The target is large ribosomal subunit protein eL22.

Target sequence: SSTIPPLLKKQSTKGGKKKKQILKFTLDCTHPVEDGIMDAANFEQFLQERIKVNGKAGNLGGGAIAIERSKSKITVTSEVPLSKRYLKYLTKKYLKKNNLRDWLRVVANTKESYELRYFQINQDEEEEEDED

Starting nanobody binder, numbered sequentially: QVQLVESGGGLVQAGGSLRLSCAASGLTIEDYFMGWFRQAPGKEREFVAAISRGGRTYYADSVKGRFTISRDNSKNTQYLQMNSLKPEDTAVYYCAALMIPEGTGSVNTLYWGQGTQVTVSS

This is the structural model for those sequences.
Amino acid sequence: SSTIPPLLKKQSTKGGKKKKQILKFTLDCTHPVEDGIMDAANFEQFLQERIKVNGKAGNLGGGAIAIERSKSKITVTSEVPLSKRYLKYLTKKYLKKNNLRDWLRVVANTKESYELRYFQINQDEEEEEDED
Amino acid sequence: QVQLVESGGGLVQAGGSLRLSCAASGLTIEDYFMGWFRQAPGKEREFVAAISRGGRTYYADSVKGRFTISRDNSKNTQYLQMNSLKPEDTAVYYCAALMIPEGTGSVNTLYWGQGTQVTVSS
Repeated sequence: SSTIPPLLKKQSTKGGKKKKQILKFTLDCTHPVEDGIMDAANFEQFLQERIKVNGKAGNLGGGAIAIERSKSKITVTSEVPLSKRYLKYLTKKYLKKNNLRDWLRVVANTKESYELRYFQINQDEEEEEDED
Repeated sequence: QVQLVESGGGLVQAGGSLRLSCAASGLTIEDYFMGWFRQAPGKEREFVAAISRGGRTYYADSVKGRFTISRDNSKNTQYLQMNSLKPEDTAVYYCAALMIPEGTGSVNTLYWGQGTQVTVSS
């Protein structure tokens, strides 16, 4: 067996005394993608360009954040602090950029996931606490 | 030039029915994701119904079971059949058309109609 995992995740032993934690969030875009109004690859690229780590966007924290897409689901995996609510914010910005904000809502499915749904704007019930 | 023209609005008693039409010119509705929105005075515009290019339909919870969206591609017109109308359905109803151009990275094109007034009296 290998002494190095398939995905090399260097444990931070400098300055950090805490156990390494892997955060994993899923953004489910199945409905709008199947209906032909959203391009999951385009959204994936938007996230790669916009996620900031220590104030810097475009490099995913030098590899500390990984973004993967399986069909119409996008998974964001992070070795550094990353809030679920930040991903909701970025998703809303994407929807606005693409003229989708009036059509779609970002709805929490689980503590680690969001789904894009059509339906009424129901803002009072969509406010969710971050899960860090 | 693209135009979406709504018609069929009016004054109706609660429990009644209306059928809204949205006639399109300058675009082929078959190529677009089509929808209906509404806005009551002092409120934000809200989603009502949509029909995808493949015919899949979506409805806001507040209208599900009472409203039916459909389209007639030969007339380039979409419809909203509104049954069991309630005073809270009173609003200006807008037709919308949304298209993703072919290819990755394209920005959606969104068109709106001018709206038709629906007033439901108690």

All structures and outcomes here are computed predictions, so experiments might show something different.

## Mutant 1

Problem: Binder R56 forms salt bridges with target E34 and D35; binder Y58 contacts target D35 and Y118. Should we expect R56→G with Y58→S to improve binding?

Solution: No, expect a large decline. No reliable pose emerges; shortening both side chains probably sacrifices charge pairing and packing.

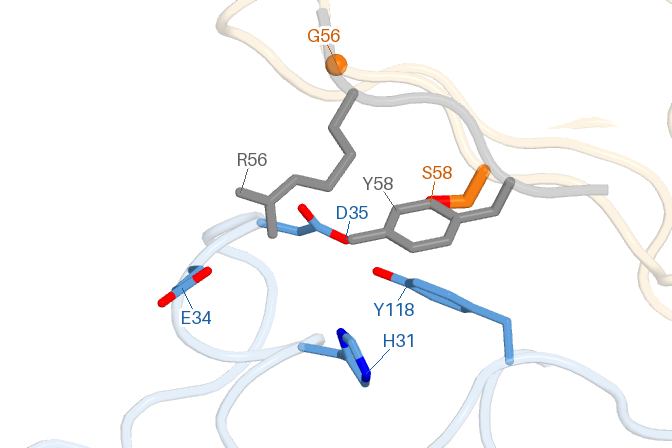
R56→G and Y58→S near target E34, D35 and Y118 (old side chains gray, new orange, target blue). In every panel, a dashed line is a polar contact in that particular model; the description keeps to bonds found in a majority of the models.

## Mutant 2

Problem: Binder A50 rests against target W103; binder R53 grazes target D35 and G36. Gain, loss or no change from A50→Y with R53→T?

Solution: A predicted loss. The tyrosine hydrogen-bonds to the backbone of target D102 and W103, so the contacts leave the decline unexplained.

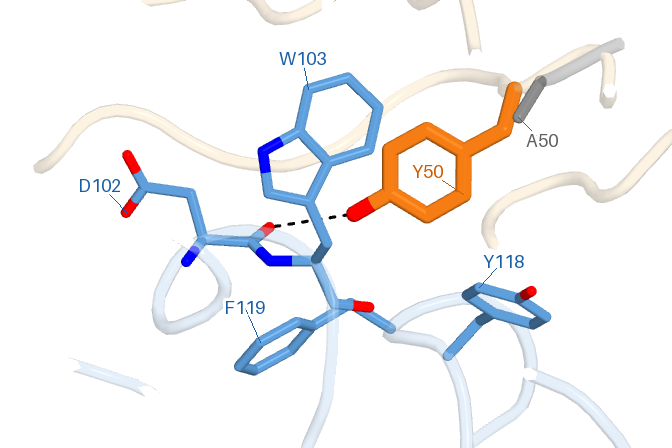
A50→Y near target D102, W103 and Y118.

## Mutant 3

Problem: Binder F33 packs against target D35, I37, W103 and Y118, and binder I100 against target G36, I37 and M38. How does F33→K with I100→N compare with the parent, the best design so far?

Solution: Predicted to fall behind. Lysine pairs with target D35, but the lost hydrophobic surface may outweigh that.

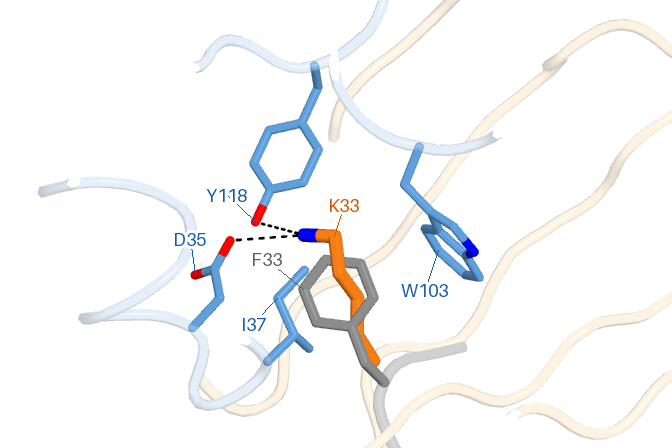
F33→K near target D35, I37, W103 and Y118.

## Mutant 4

Problem: Binder N108 hydrogen-bonds to target I37, N98 and N99; binder L110 contacts target N99 and W103; binder T104 is peripheral. Do T104→S, N108→Q and L110→I make a stronger partner?

Solution: No, a much weaker one is predicted, with an uncertain pose. Longer glutamine may misalign the hydrogen bonds.

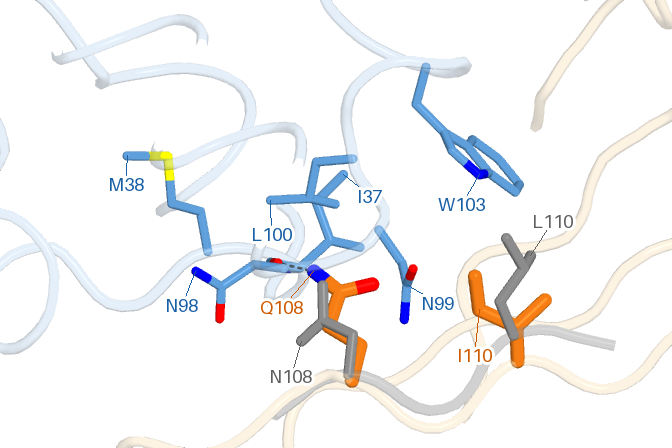
N108→Q and L110→I near target I37, N98, N99 and W103.

## Mutant 5

Problem: Binder R56 pairs with target E34 and D35, and binder N108 bonds to target backbone. Should R56→Y with N108→D help?

Solution: No, expect a steep decline. No dependable pose results. Tyrosine lacks the positive charge and aspartate the amide donor, so either could be responsible.

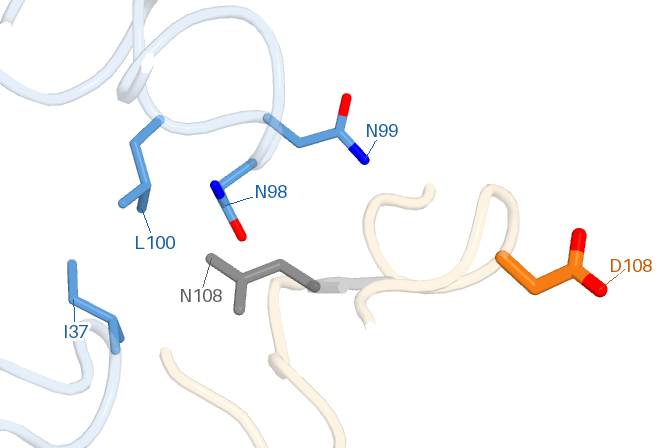
N108→D, laid onto the parent's pose, near target I37, N98 and N99.

## Mutant 6

Problem: Binder R53, T104 and S106 only brush the target, near its D35, D39 and N98 respectively. Gain, loss or no change from R53→H, T104→L and S106→H?

Solution: No meaningful change is predicted, and the parent stays. The replacements make little contact, suggesting these positions contribute little.

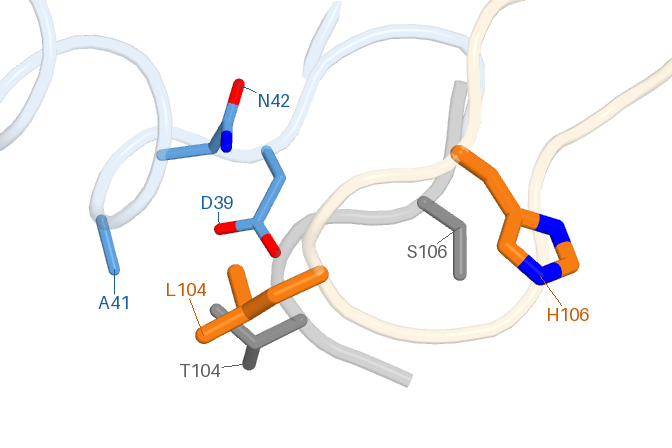
T104→L and S106→H with target D39, A41 and N42.

## Mutant 7

Problem: Binder L98 packs against target I37 and W103; binder T104 and G105 skim target D39 and N42. How does combining L98→F, T104→Y and G105→T compare with the parent?

Solution: Far behind in predicted binding, without a settled pose. Phenylalanine may crowd the site, or losing glycine may strain CDR3.

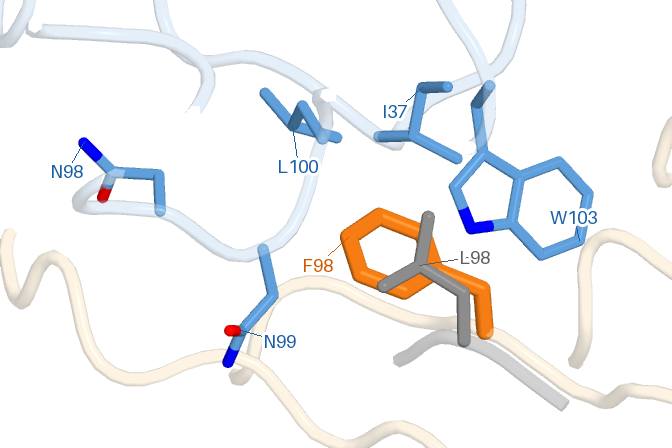
L98→F near target I37 and W103.

## Mutant 8

Problem: Binder F33 lies against target I37 and W103, while binder G105 and S106 are peripheral. Do F33→W, G105→D and S106→G make a stronger partner?

Solution: No, a weaker one is expected. The pose is uncertain; tryptophan's bulk or altered loop flexibility could be the cause.

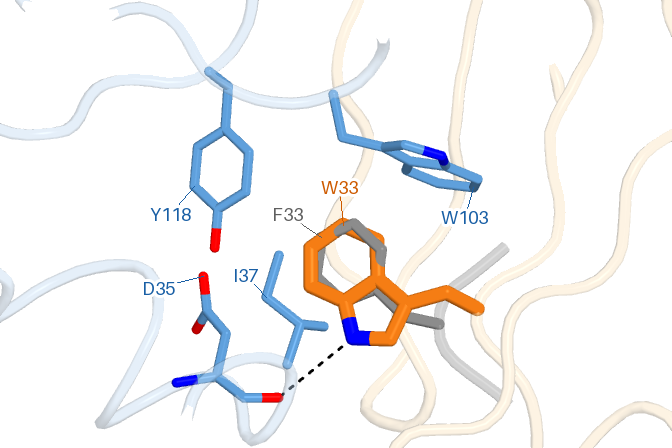
F33→W near target D35, I37, W103 and Y118.

## Mutant 9

Problem: Binder F33 touches target I37, W103 and Y118; binder R53 grazes target D35 and G36. Should we expect improvement from F33→Y with R53→Y?

Solution: No, expect a large decline. No reliable pose emerges. An added hydroxyl may suit binder position 33's largely nonpolar surroundings poorly, though neither mutation is tested alone.

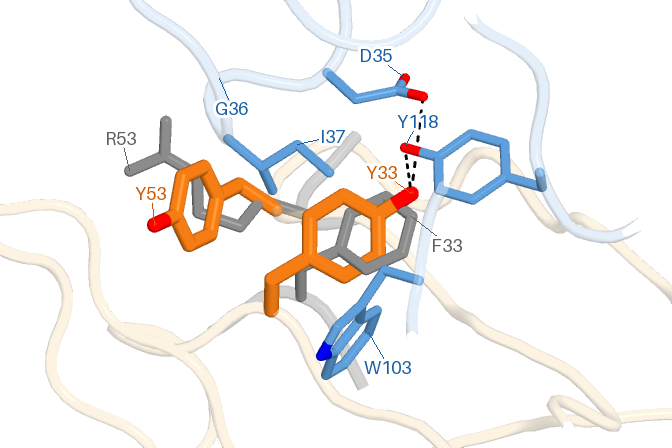
F33→Y and R53→Y near target D35, G36, I37 and W103.

## Mutant 10

Problem: Binder G35 scarcely reaches target W103; binder L110 packs against target N99 and W103. Gain, loss or no change from G35→S with L110→Q?

Solution: A predicted gain, and both carry forward. Serine hydrogen-bonds to target W103, while glutamine keeps the packing and bonds to target N99's backbone. Binder V107 and W112 also gain contacts. Adding polar bonds while preserving packing probably helps.

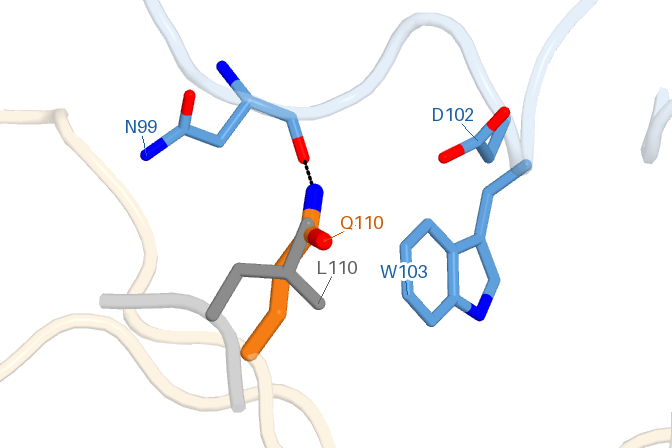
L110→Q near target N99, D102 and W103.

## Mutant 11

Problem: Binder S35 hydrogen-bonds to target W103; binder I100 touches target I37. How does S35→L with I100→M stack up against the parent?

Solution: Predicted to trail far behind. Both replacements pack, but the hydrogen bond disappears, binder F33 leaves target W103, and binder F37 and R45 leave target D102. Leucine may be too bulky here.

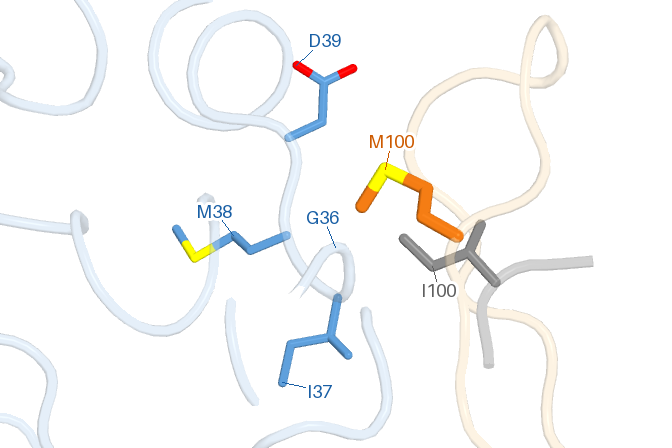
I100→M near target I37 and M38.

## Mutant 12

Problem: Binder S35 and L98 both contact target W103; binder R56 pairs with target D35. Do S35→N, R56→K and L98→K make a stronger partner?

Solution: No, a far weaker one is predicted. Binder N35 loses serine's hydrogen bond, and binder K56 the salt bridge. Binder K98 puts charge against hydrophobic target I37, L100 and W103, which is probably costly.

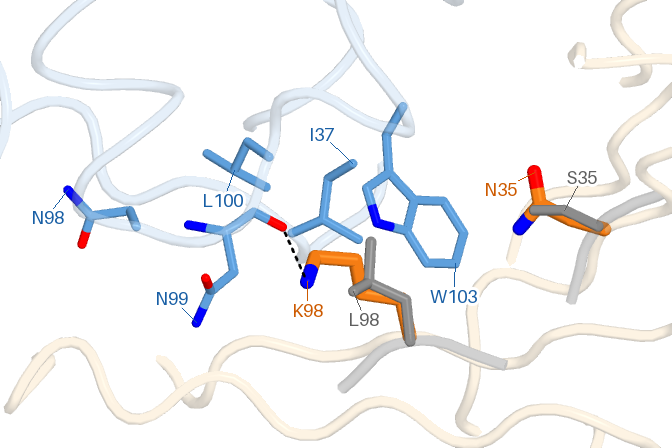
L98→K and S35→N near target I37, L100 and W103.

## Mutant 13

Problem: Binder S52 touches target D35, binder Y58 hydrogen-bonds to it, and binder T104 has no lasting contact. Should S52→A, Y58→R and T104→I improve binding?

Solution: Yes, improvement is expected, and all three carry forward. Arginine packs against target H31 and Y118 and forms salt bridges with target E34 and D35, plausibly suiting this acidic patch. Framework contacts also shift from target D102 toward F119 and I121.

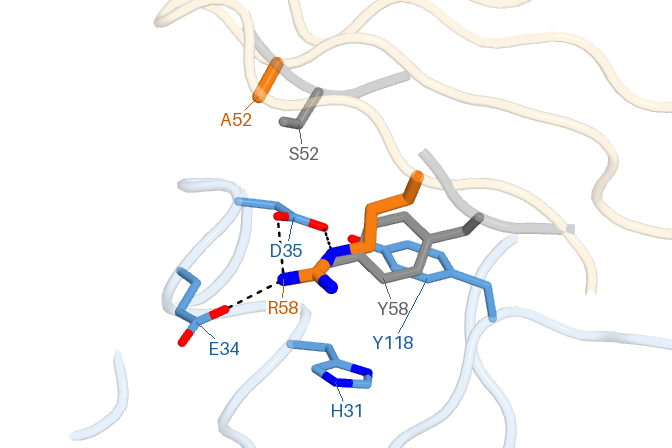
Y58→R and S52→A near target H31, E34, D35 and Y118.

## Mutant 14

Problem: Binder S35 now only grazes target W103; binder R58 pairs with target E34 and D35. Gain, loss or no change from the reversions S35→G and R58→Y?

Solution: A large predicted loss. Tyrosine restores its hydrogen bond to target D35, and the recent framework contacts vanish. Binder position 35's contact hardly changes, suggesting that losing arginine matters more.

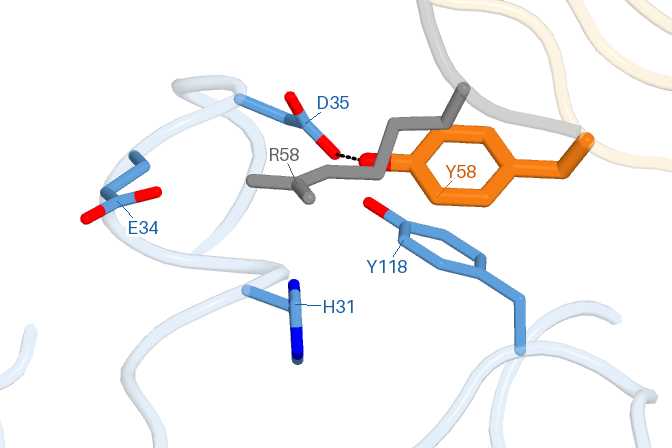
R58→Y near target H31, E34, D35 and Y118.

## Mutant 15

Problem: Neither binder M99 nor I104 touches the target consistently. How does M99→E with I104→N compare with the parent?

Solution: Predicted to come out ahead, so both are kept. Glutamate makes no stable contact and asparagine merely brushes target D39. Binder F37, R56 and V107 gain contacts, so the benefit may be indirect.

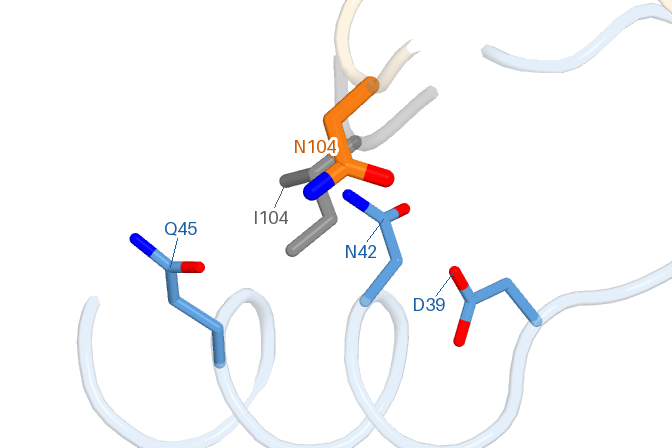
I104→N near target D39, N42 and Q45.

## Mutant 16

Problem: Binder R58 pairs with target E34 and D35; binder L98 sits against target I37 and W103. Do R58→L and L98→F make a stronger partner?

Solution: No, a much weaker one is expected, with no trustworthy pose. Lost charge pairing and, as in mutant 7, phenylalanine's bulk are plausible causes.

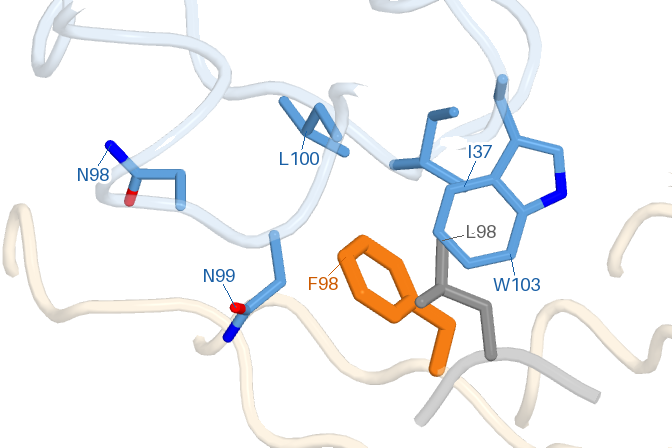
L98→F near target I37, L100 and W103.

## Mutant 17

Problem: Binder I100 touches target I37; binder Q110 hydrogen-bonds to target N99 and D102. Should we expect I100→L with Q110→L to help?

Solution: No, expect a decline. Binder L100 adds packing against target G36 and M38, but binder L110 cannot make glutamine's hydrogen bonds, which may matter more.

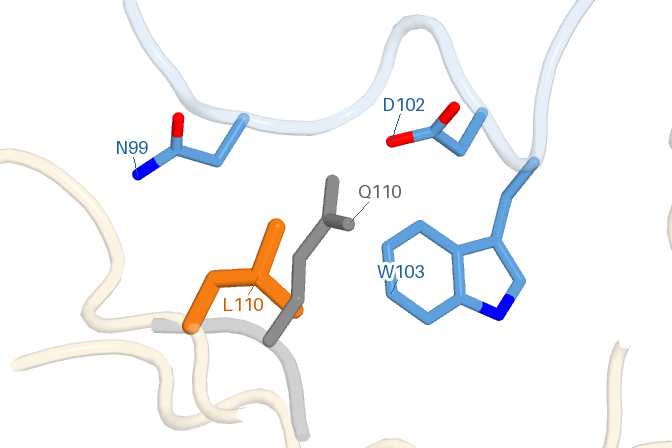
Q110→L near target N99, D102 and W103.

## Mutant 18

Problem: Binder F33 and L98 both contact target I37 and W103; binder V107 touches target N98 and N99. Gain, loss or no change from F33→I, L98→S and V107→S?

Solution: A large predicted loss. The pose is unresolved, but smaller side chains probably leave the hydrophobic patch poorly covered.

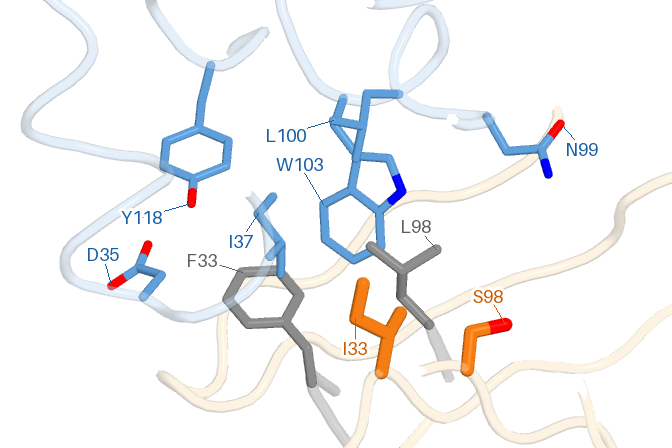
F33→I and L98→S near target I37, W103 and Y118.

## What this target wants

The best design is mutant 15, predicted to bind far better than the start. It carries G35→S, S52→A, Y58→R, M99→E, T104→N and L110→Q.

Final sequence: QVQLVESGGGLVQAGGSLRLSCAASGLTIEDYFMSWFRQAPGKEREFVAAIARGGRTRYADSVKGRFTISRDNSKNTQYLQMNSLKPEDTAVYYCAALEIPEGNGSVNTQYWGQGTQVTVSS

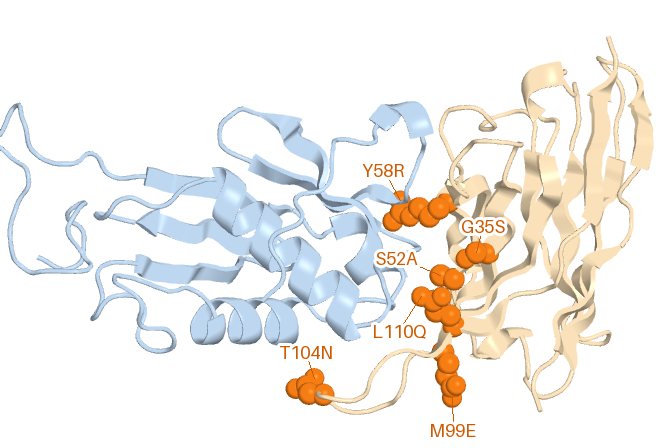
The final complex, with the target pale blue, the binder pale orange and changed side chains as orange spheres.

Because mutations come in groups, preferences at single positions are inferences. The predictions favor a fitted hydrophobic center, with binder F33 and L98 against target I37 and W103. Beside it, they favor arginines at binder 56 and 58 facing acidic target E34 and D35. They also favor hydrogen bonds from small binder S35 to target W103, and from the amide-bearing binder N108 and Q110 to the target's N98, N99 and D102 region.

The predictions disfavor resizing or charging binder F33 and L98, enlarging binder S35, and replacing binder N108, Q110 or either arginine. Peripheral binder positions such as 104 appear more tolerant.